Mutations in a nanobody directed at a Clostridium PRC-barrel domain protein

The target was a PRC-barrel domain protein from Clostridium: MQYSMYSINNIRMMEVIDINSGSKMGYIKDMKVDCEKYKIISVIIPIHKASWLSKVEAIEIPWENVKKIGVDVILVDAGNMDNKLPDA

The starting nanobody, numbered sequentially along its chain, was: QVQLVESGGGLVQAGGSLRLSCAASGIKGFIYAMAWYRQDPGKQRALVARIVTGGRTDYDDSVKGRFTISRDNAKNTVHLQMNSLKPEDTAVYYCNAYVLADQEDYWGQGTQVTVSS

A model of the two together, with the target as the first chain:
């Protein structure tokens, strides 16, 4: 189980856990990719809070904040994300 | 035990400023958003300002340009800088935190802000 490569489909089936709180954050819905450098910029997890009446909420986690991709879980540092990527 | 503790309320003359602070403790999940709500006499509690992870903010139209919300994620603390206060801003102000894992809002006990003319 010492793989350094995972399919995107396999990653999307893994539960995302915040390392700071130890809490489940959900599953990756989407990814942003830099098409010039061919690199993953961030992963996107949906937020289910309809009462805010805005468009569908999602948290964007920069790729550098992904700390470990295990067998069944992805560990992220969600407490250090003040340096946000620009809205597109 | 979850606690949200507000501070910084009080009596101030119109045109003055106050800074509200709220510290959250005992939360065992990821705090996605923190917010300030206020309850006017005879009305339901209403959003004043919200800040989400990543820094996006939402403000009620009546406070835009006068109030600024900010958050210290490391300390689970949210602040509301209230400038150019009006008598209409008189209310009980409540701190709120939304935690992803619980899909629940947590509330403080409220702090009174009174703006005299």
């Amino acid at each position: 189980m010492q793989y350094s490569m995972y399919s995107i489909n396999n990653i999307r089936m893994m539960e995302v856990i915040d390392i700071n709180s130890g809490s489940k954050m959900g599953y990756i819905k989407d990814m942003k990719v830099d098409c010039e450098k061919y690199k993953i910029i961030s992963v996107i997890i949906p937020i289910h809070k309809a009462s805010w009446l805005s468009k569908v909420e999602a948290i964007e986690i920069p790729w550098e904040n992904v700390k470990k991709i295990g067998v069944d879980v992805i560990l992220v540092d969600a407490g250090n994300m003040d340096n946000k990527l620009p809205d597109a | 035990q979850v606690q949200l503790v507000e501070s910084g309320g009080g009596l101030v003359q119109a045109g003055g400023s106050l800074r509200l602070s709220c510290a959250a403790s005992g939360i065992k999940g990821f705090i996605y958003a923190m917010a300030w709500y206020r309850q006017d006499p005879g009305k339901q509690r209403a959003l004043v300002a919200r800040i989400v992870t990543g820094g996006r903010t939402d403000y009620d139209d009546s406070v835009k340009g006068r109030f600024t919300i900010s958050r210290d994620n490391a300390k689970n603390t949210v602040h509301l800088q209230m400038n150019s206060l009006k008598p209409e801003d008189t209310a009980v102000y409540y701190c709120n935190a939304y935690v992803l894992a619980d899909q629940e809002d947590y509330w403080g006990q409220g702090t009174q802000v009174t703006v005299s003319s």

All structures and effects described here were computed, and none was confirmed by experiment.

With p.Asp58Lys in place, the first candidate was predicted to outbind the starting nanobody. The starting design could not be placed reliably on the target, whereas this one could. Yet the new lysine in CDR2 made no consistent contact, so the contacts did not explain why reversing the charge helped. This candidate became the baseline.

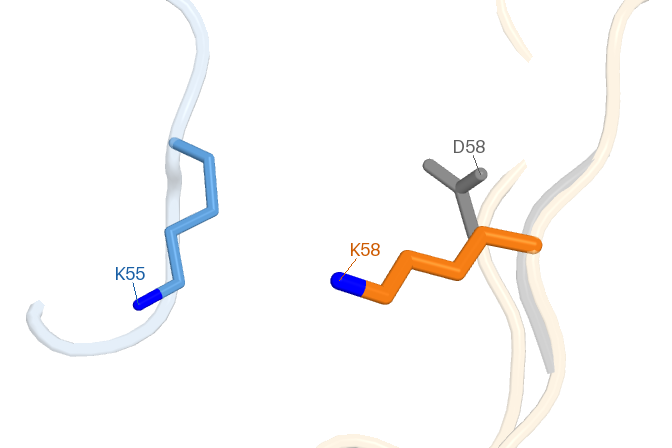
The p.Asp58Lys site and target Lys55, with the old binder laid onto the new pose, the old side chain gray, the new one orange and the target blue. Throughout, dashed lines are the polar contacts of just the one model drawn; the text goes by what most predictions agree on, which may be fewer bonds.

The predicted effect of p.Asp105Asn on binding was strongly unfavorable. In the baseline, Asp105 of CDR3 lay against target Ala50 and Ser51 and hydrogen-bonded to the Ser51 backbone; with asparagine, no reliable complex emerged. The amide has nearly the same shape as the carboxylate, which suggested that the charge, or the pair of acceptor oxygens, mattered. Aspartate stayed.

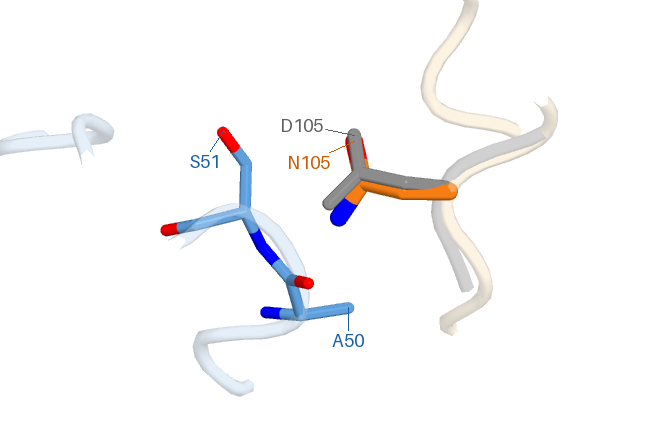
The p.Asp105Asn variant laid onto the baseline pose, beside target Ala50 and Ser51.

With p.Phe30Asn, the modelled association with the target deteriorated sharply. Phe30 in CDR1 had rested against target Asp18, Ser23, Met25 and Ala78, while its backbone hydrogen-bonded to that of target Lys24. The candidate had no well-defined placement. Asparagine could in principle make the same backbone bond, so the likelier loss was the ring's broad packing surface. The mutation was dropped.

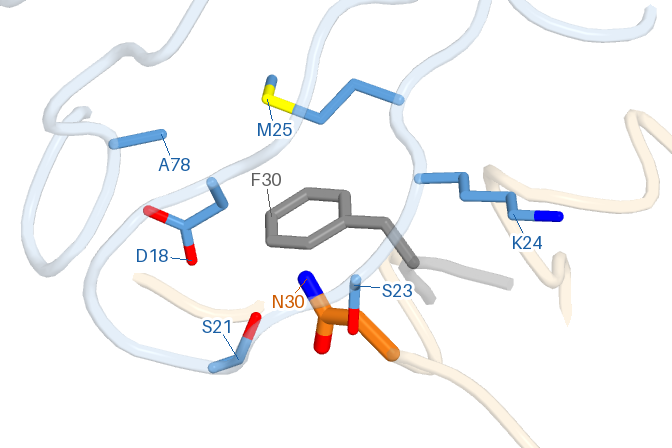
The p.Phe30Asn site among target Asp18, Ser23, Lys24, Met25 and Ala78.

The candidate carrying p.Lys58Glu/p.Tyr98Phe/p.Gln103Asp was computed to bind far more weakly than the baseline. In CDR3, Tyr98 had contacted target Ile47 and Ala50 and hydrogen-bonded to the His48 backbone. Binder Gln103 had lain along target Ile47 and His48, bonding to the backbone at Pro46 and His48. The mutations removed a hydroxyl and an amide, both able to donate hydrogen bonds, and returned an acid to binder position 58. Any of these could have cost the complex its defined geometry, and none was kept.

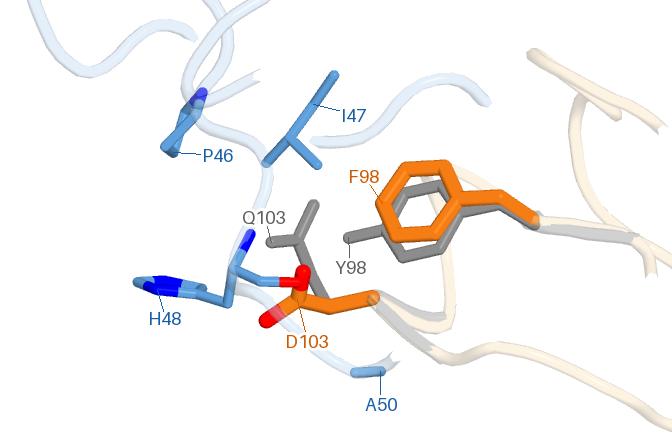
The p.Tyr98Phe/p.Gln103Asp mutations overlaid on the baseline pose, with target Pro46, Ile47, His48 and Ala50.

Carrying p.Phe30Thr, the binder was predicted to fall far short of the baseline. The contacts of Phe30 around target Ser23 and Met25 gave way to an uncertain placement. Threonine offers a methyl group, but its short, branched side chain probably could not cover the surface that the ring had. Phenylalanine was retained.

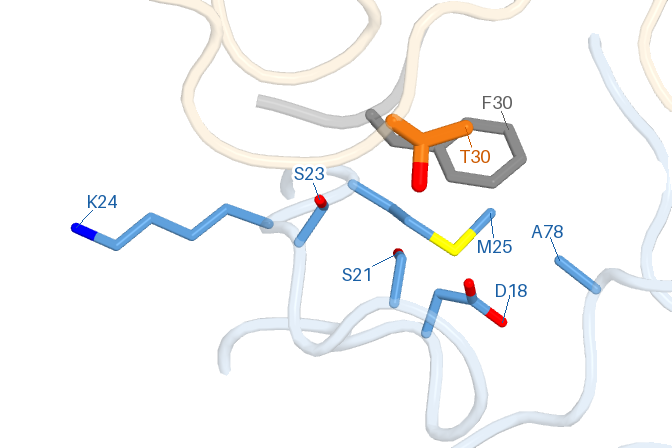
The p.Phe30Thr variant laid onto the baseline pose, near target Asp18, Ser23, Met25 and Ala78.

For p.Asp105Phe, the computed effect on binding was highly unfavorable. A bulky ring replaced the binder carboxylate beside target Ala50 and Ser51, and no convincing arrangement remained. This stretch of target loop seemed to call for a strong hydrogen-bond acceptor, which added hydrophobic surface could not replace. The baseline stood.

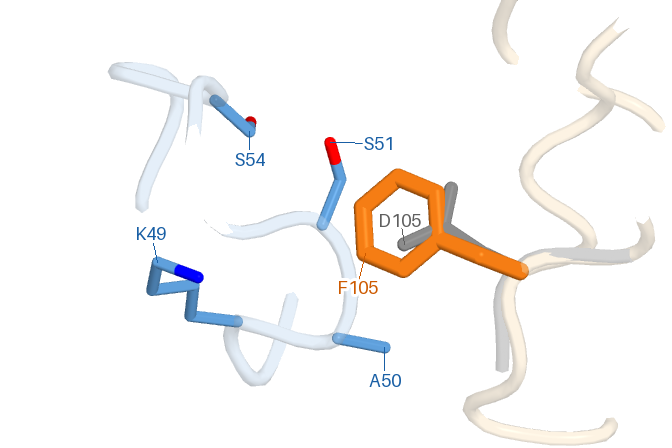
The p.Asp105Phe variant superposed on the baseline pose, with target Lys49, Ala50, Ser51 and Ser54.

With p.Phe30Lys, the predicted association became much poorer. Lysine is long and might have paired with target Asp18, one of the ring's neighbors, but the candidate found no dependable position. A flexible, charged chain was presumably a poor substitute for a flat ring against target Met25 and Ala78. It was not carried forward.

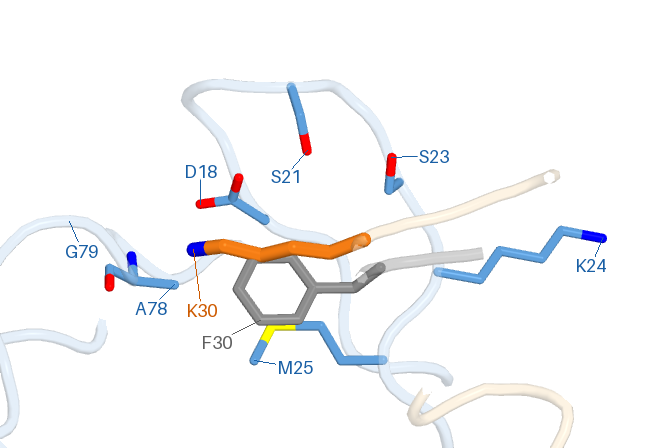
The p.Phe30Lys variant laid onto the baseline pose, among target Asp18, Ser23, Lys24, Met25 and Ala78.

The candidate with p.Lys28Thr/p.Phe30Tyr/p.Thr57Ile was computed to bind more strongly than the baseline. In CDR1, Lys28 had only grazed target Ser23 and Lys24, whereas Thr28 formed a main-chain hydrogen bond with the Lys24 backbone. Binder Tyr30 preserved the phenylalanine's packing partners and its own backbone bond to target Lys24. In CDR2, Ile57 just brushed target Ala88, where threonine had made no lasting contact. Threonine favors extended backbone conformations and may have helped CDR1 pair with the target strand, though no single mutation could be credited. All three entered the baseline.

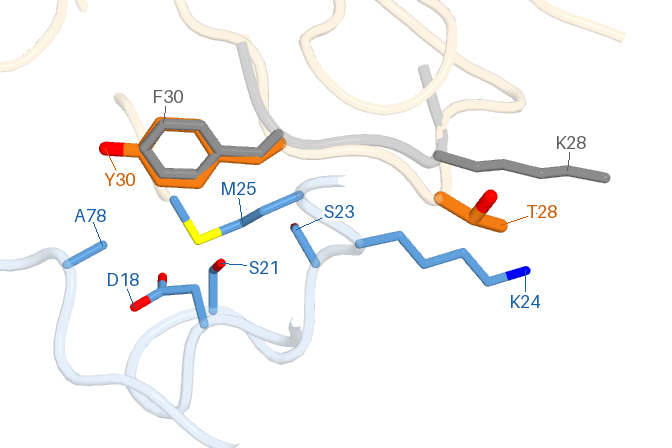
The p.Lys28Thr/p.Phe30Tyr mutations beside target Asp18, Ser23, Lys24, Met25 and Ala78.

With p.Arg56His in place, the binder was predicted to underperform this new baseline. Arg56 in CDR2 had hydrogen-bonded to the backbone of target Leu85; histidine merely leaned against that residue, perhaps lacking the reach to make the bond. Elsewhere, binder Val52 lost contact with target Ala88 and binder Tyr98 stopped packing against target His48, although binder Asp105 gained a contact with target Ala50. Arginine stayed.

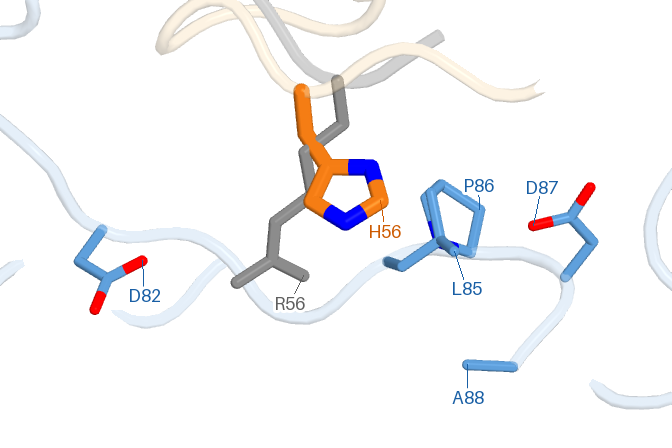
The p.Arg56His site with target Asp82, Leu85, Pro86, Asp87 and Ala88.

The modelled effect of p.Tyr98Arg on binding was severely unfavorable. Binder Tyr98 had nestled among target Ile47, His48, Ala50 and Trp52 while bonding to the His48 backbone, and without it the complex was poorly defined. Arginine can donate hydrogen bonds too, but its charge and flexibility probably suited this largely nonpolar patch badly. The mutation was discarded.

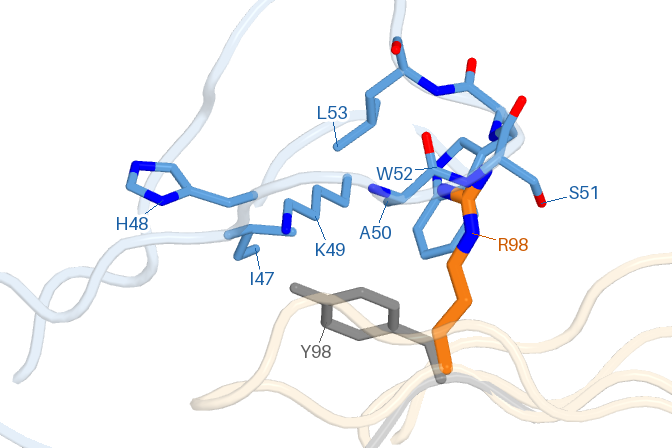
The p.Tyr98Arg variant overlaid on the baseline pose, near target Ile47, His48, Ala50 and Trp52.

With p.Thr28Tyr/p.Asn96His/p.Asp105Gln, the computed association deteriorated greatly. Binder Thr28 had paired with the target Lys24 backbone. In CDR3, Asn96 had lightly touched target Ser51, and Asp105 had bonded to both that serine's backbone and its side chain. The candidate could not be positioned with confidence. Losing the carboxylate again was a plausible cause, but the two other, bulkier replacements could also have contributed. The baseline was unchanged.

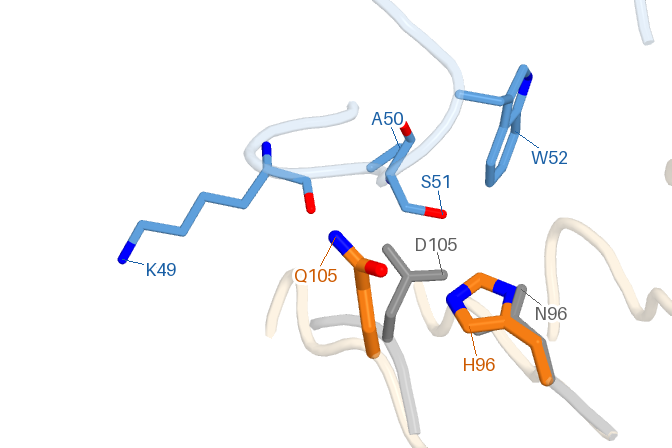
The p.Asn96His/p.Asp105Gln mutations laid onto the baseline pose, with target Lys49, Ala50, Ser51 and Trp52.

The p.Tyr32Glu candidate was predicted to bind far more weakly than the baseline. Tyr32 in CDR1 had sat against target Ile47, Trp52 and Ile59, and the glutamate version had no settled orientation. Putting a carboxylate there would probably both sacrifice aromatic packing and strip water from a charge with only hydrophobic neighbors. Tyrosine was kept.

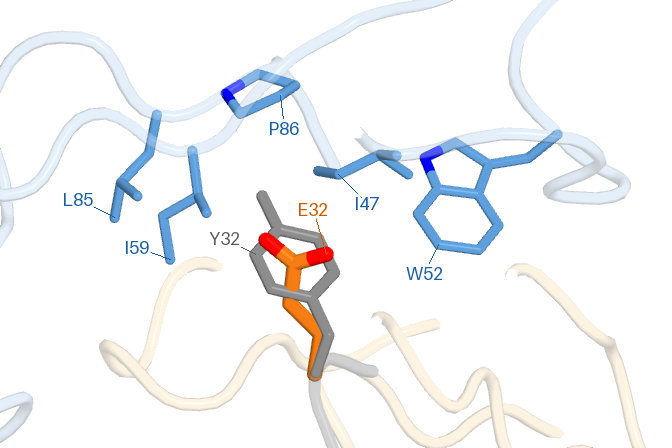
The p.Tyr32Glu variant superposed on the baseline pose, beside target Ile47, Trp52 and Ile59.

Bearing p.Leu100Phe, the binder was expected to underperform the baseline by a wide margin. Leu100 in CDR3 had fitted against target Met25 and Ile45; phenylalanine left no trustworthy complex. Both side chains are hydrophobic, so the likely problem was shape, with the larger, rigid ring unable to use the same space. Leucine remained.

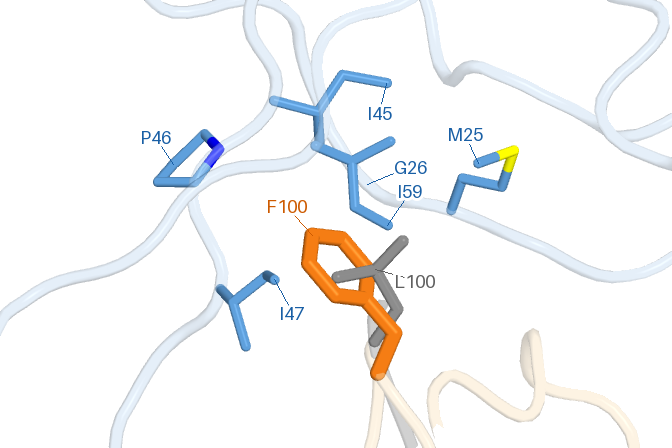
The p.Leu100Phe site among target Met25, Gly26, Ile45, Ile47 and Ile59.

For p.Asp105Glu, the predicted effect on binding was favorable. Binder Glu105 kept the hydrogen bonds to the backbone and side chain of target Ser51, although it no longer packed against that residue. The extra methylene may have let the carboxylate approach at a more comfortable angle, but the contacts alone did not explain the gain. This candidate became the baseline.

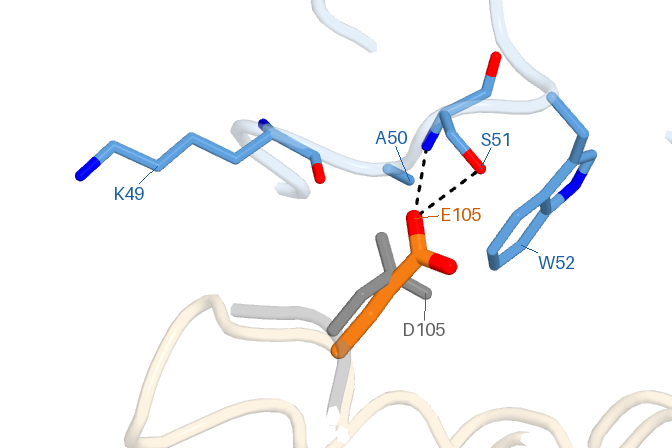
The p.Asp105Glu site beside target Lys49, Ala50, Ser51 and Trp52.

With p.Arg50Lys, the modelled association weakened sharply. Arg50 in CDR2 had lain against target Trp52, whereas lysine made only a glancing contact with target Glu57. Binder Tyr32 and Ala33 also lost their contacts with Trp52, and binder Val52 lost target Ala88. Since the charge was conserved, the flat guanidinium group seemed to be what helped seat the tryptophan. Arginine was retained.

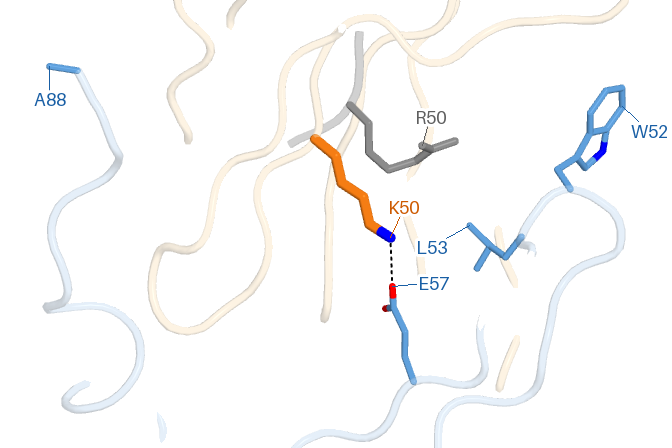
The p.Arg50Lys site with target Trp52, Leu53, Glu57 and Ala88.

The candidate carrying p.Tyr30Ala/p.Arg50Lys/p.Val52Gln was computed to bind much more weakly than the baseline. It gave up the ring beside target Met25, the arginine on target Trp52 and the valine against target Ala88, and had no reliable placement. The lysine had already been damaging alone, as had other nonaromatic residues at binder position 30, so little could be concluded about the glutamine. None was adopted.

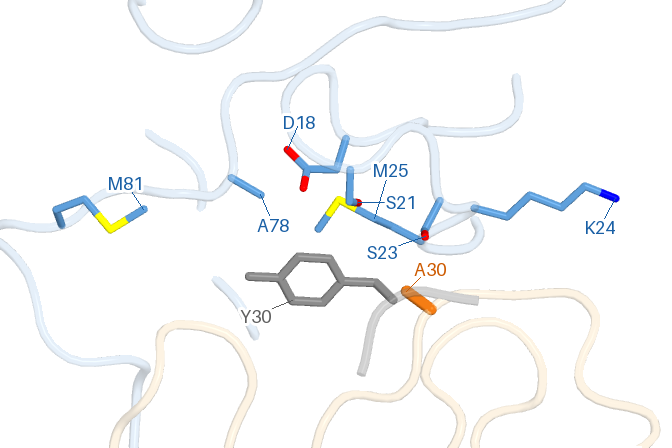
The p.Tyr30Ala site among target Asp18, Ser23, Lys24, Met25 and Ala78.

The best design overall carried p.Lys28Thr/p.Phe30Tyr/p.Thr57Ile/p.Asp58Lys/p.Asp105Glu. It had a confidently modelled interface and was predicted to bind far better than the starting nanobody.

Its sequence was: QVQLVESGGGLVQAGGSLRLSCAASGITGYIYAMAWYRQDPGKQRALVARIVTGGRIKYDDSVKGRFTISRDNAKNTVHLQMNSLKPEDTAVYYCNAYVLADQEEYWGQGTQVTVSS

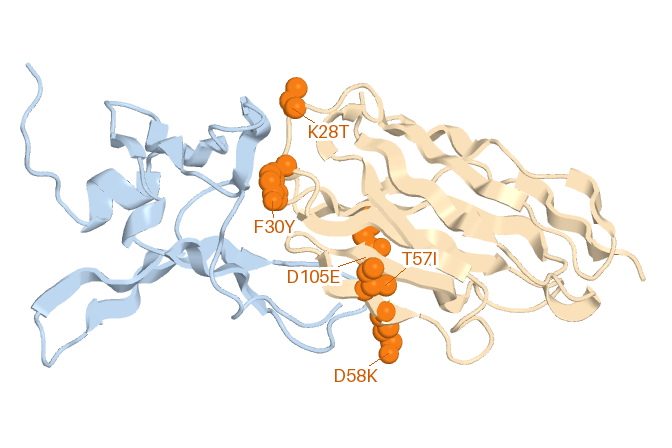
The whole final complex, with the target pale blue, the binder pale orange and the side chains that differ from the start as orange spheres.

Taken together, the predictions favored closely fitted nonpolar packing supported by hydrogen bonds to the target backbone. In CDR1, that meant an aromatic residue at position 30 beside target Met25, with the main chain at binder positions 28 and 30 bonded to target Lys24. Around target Ile47 and Trp52, they favored tyrosines at binder positions 32 and 98 and arginine at 50, while leucine at 100 suited target Met25, Ile45 and Ile59.

Among the polar contacts, the predictions preferred an acid at binder position 105, glutamate over aspartate, facing target Ser51. They also preferred arginine at 56, which in the final model bonded to the backbone of target Leu85 and formed a salt bridge with Asp87. Binder Gln103 bonded to the backbone of target Pro46 and His48 but was never changed alone. Lysine did better than aspartate at binder position 58 and ended up against target Ala88. The changes to avoid, on these predictions, were removing the interface's aromatic rings, neutralizing position 105, and swapping in similar residues of different shape, such as lysine for Arg50 or phenylalanine for Leu100.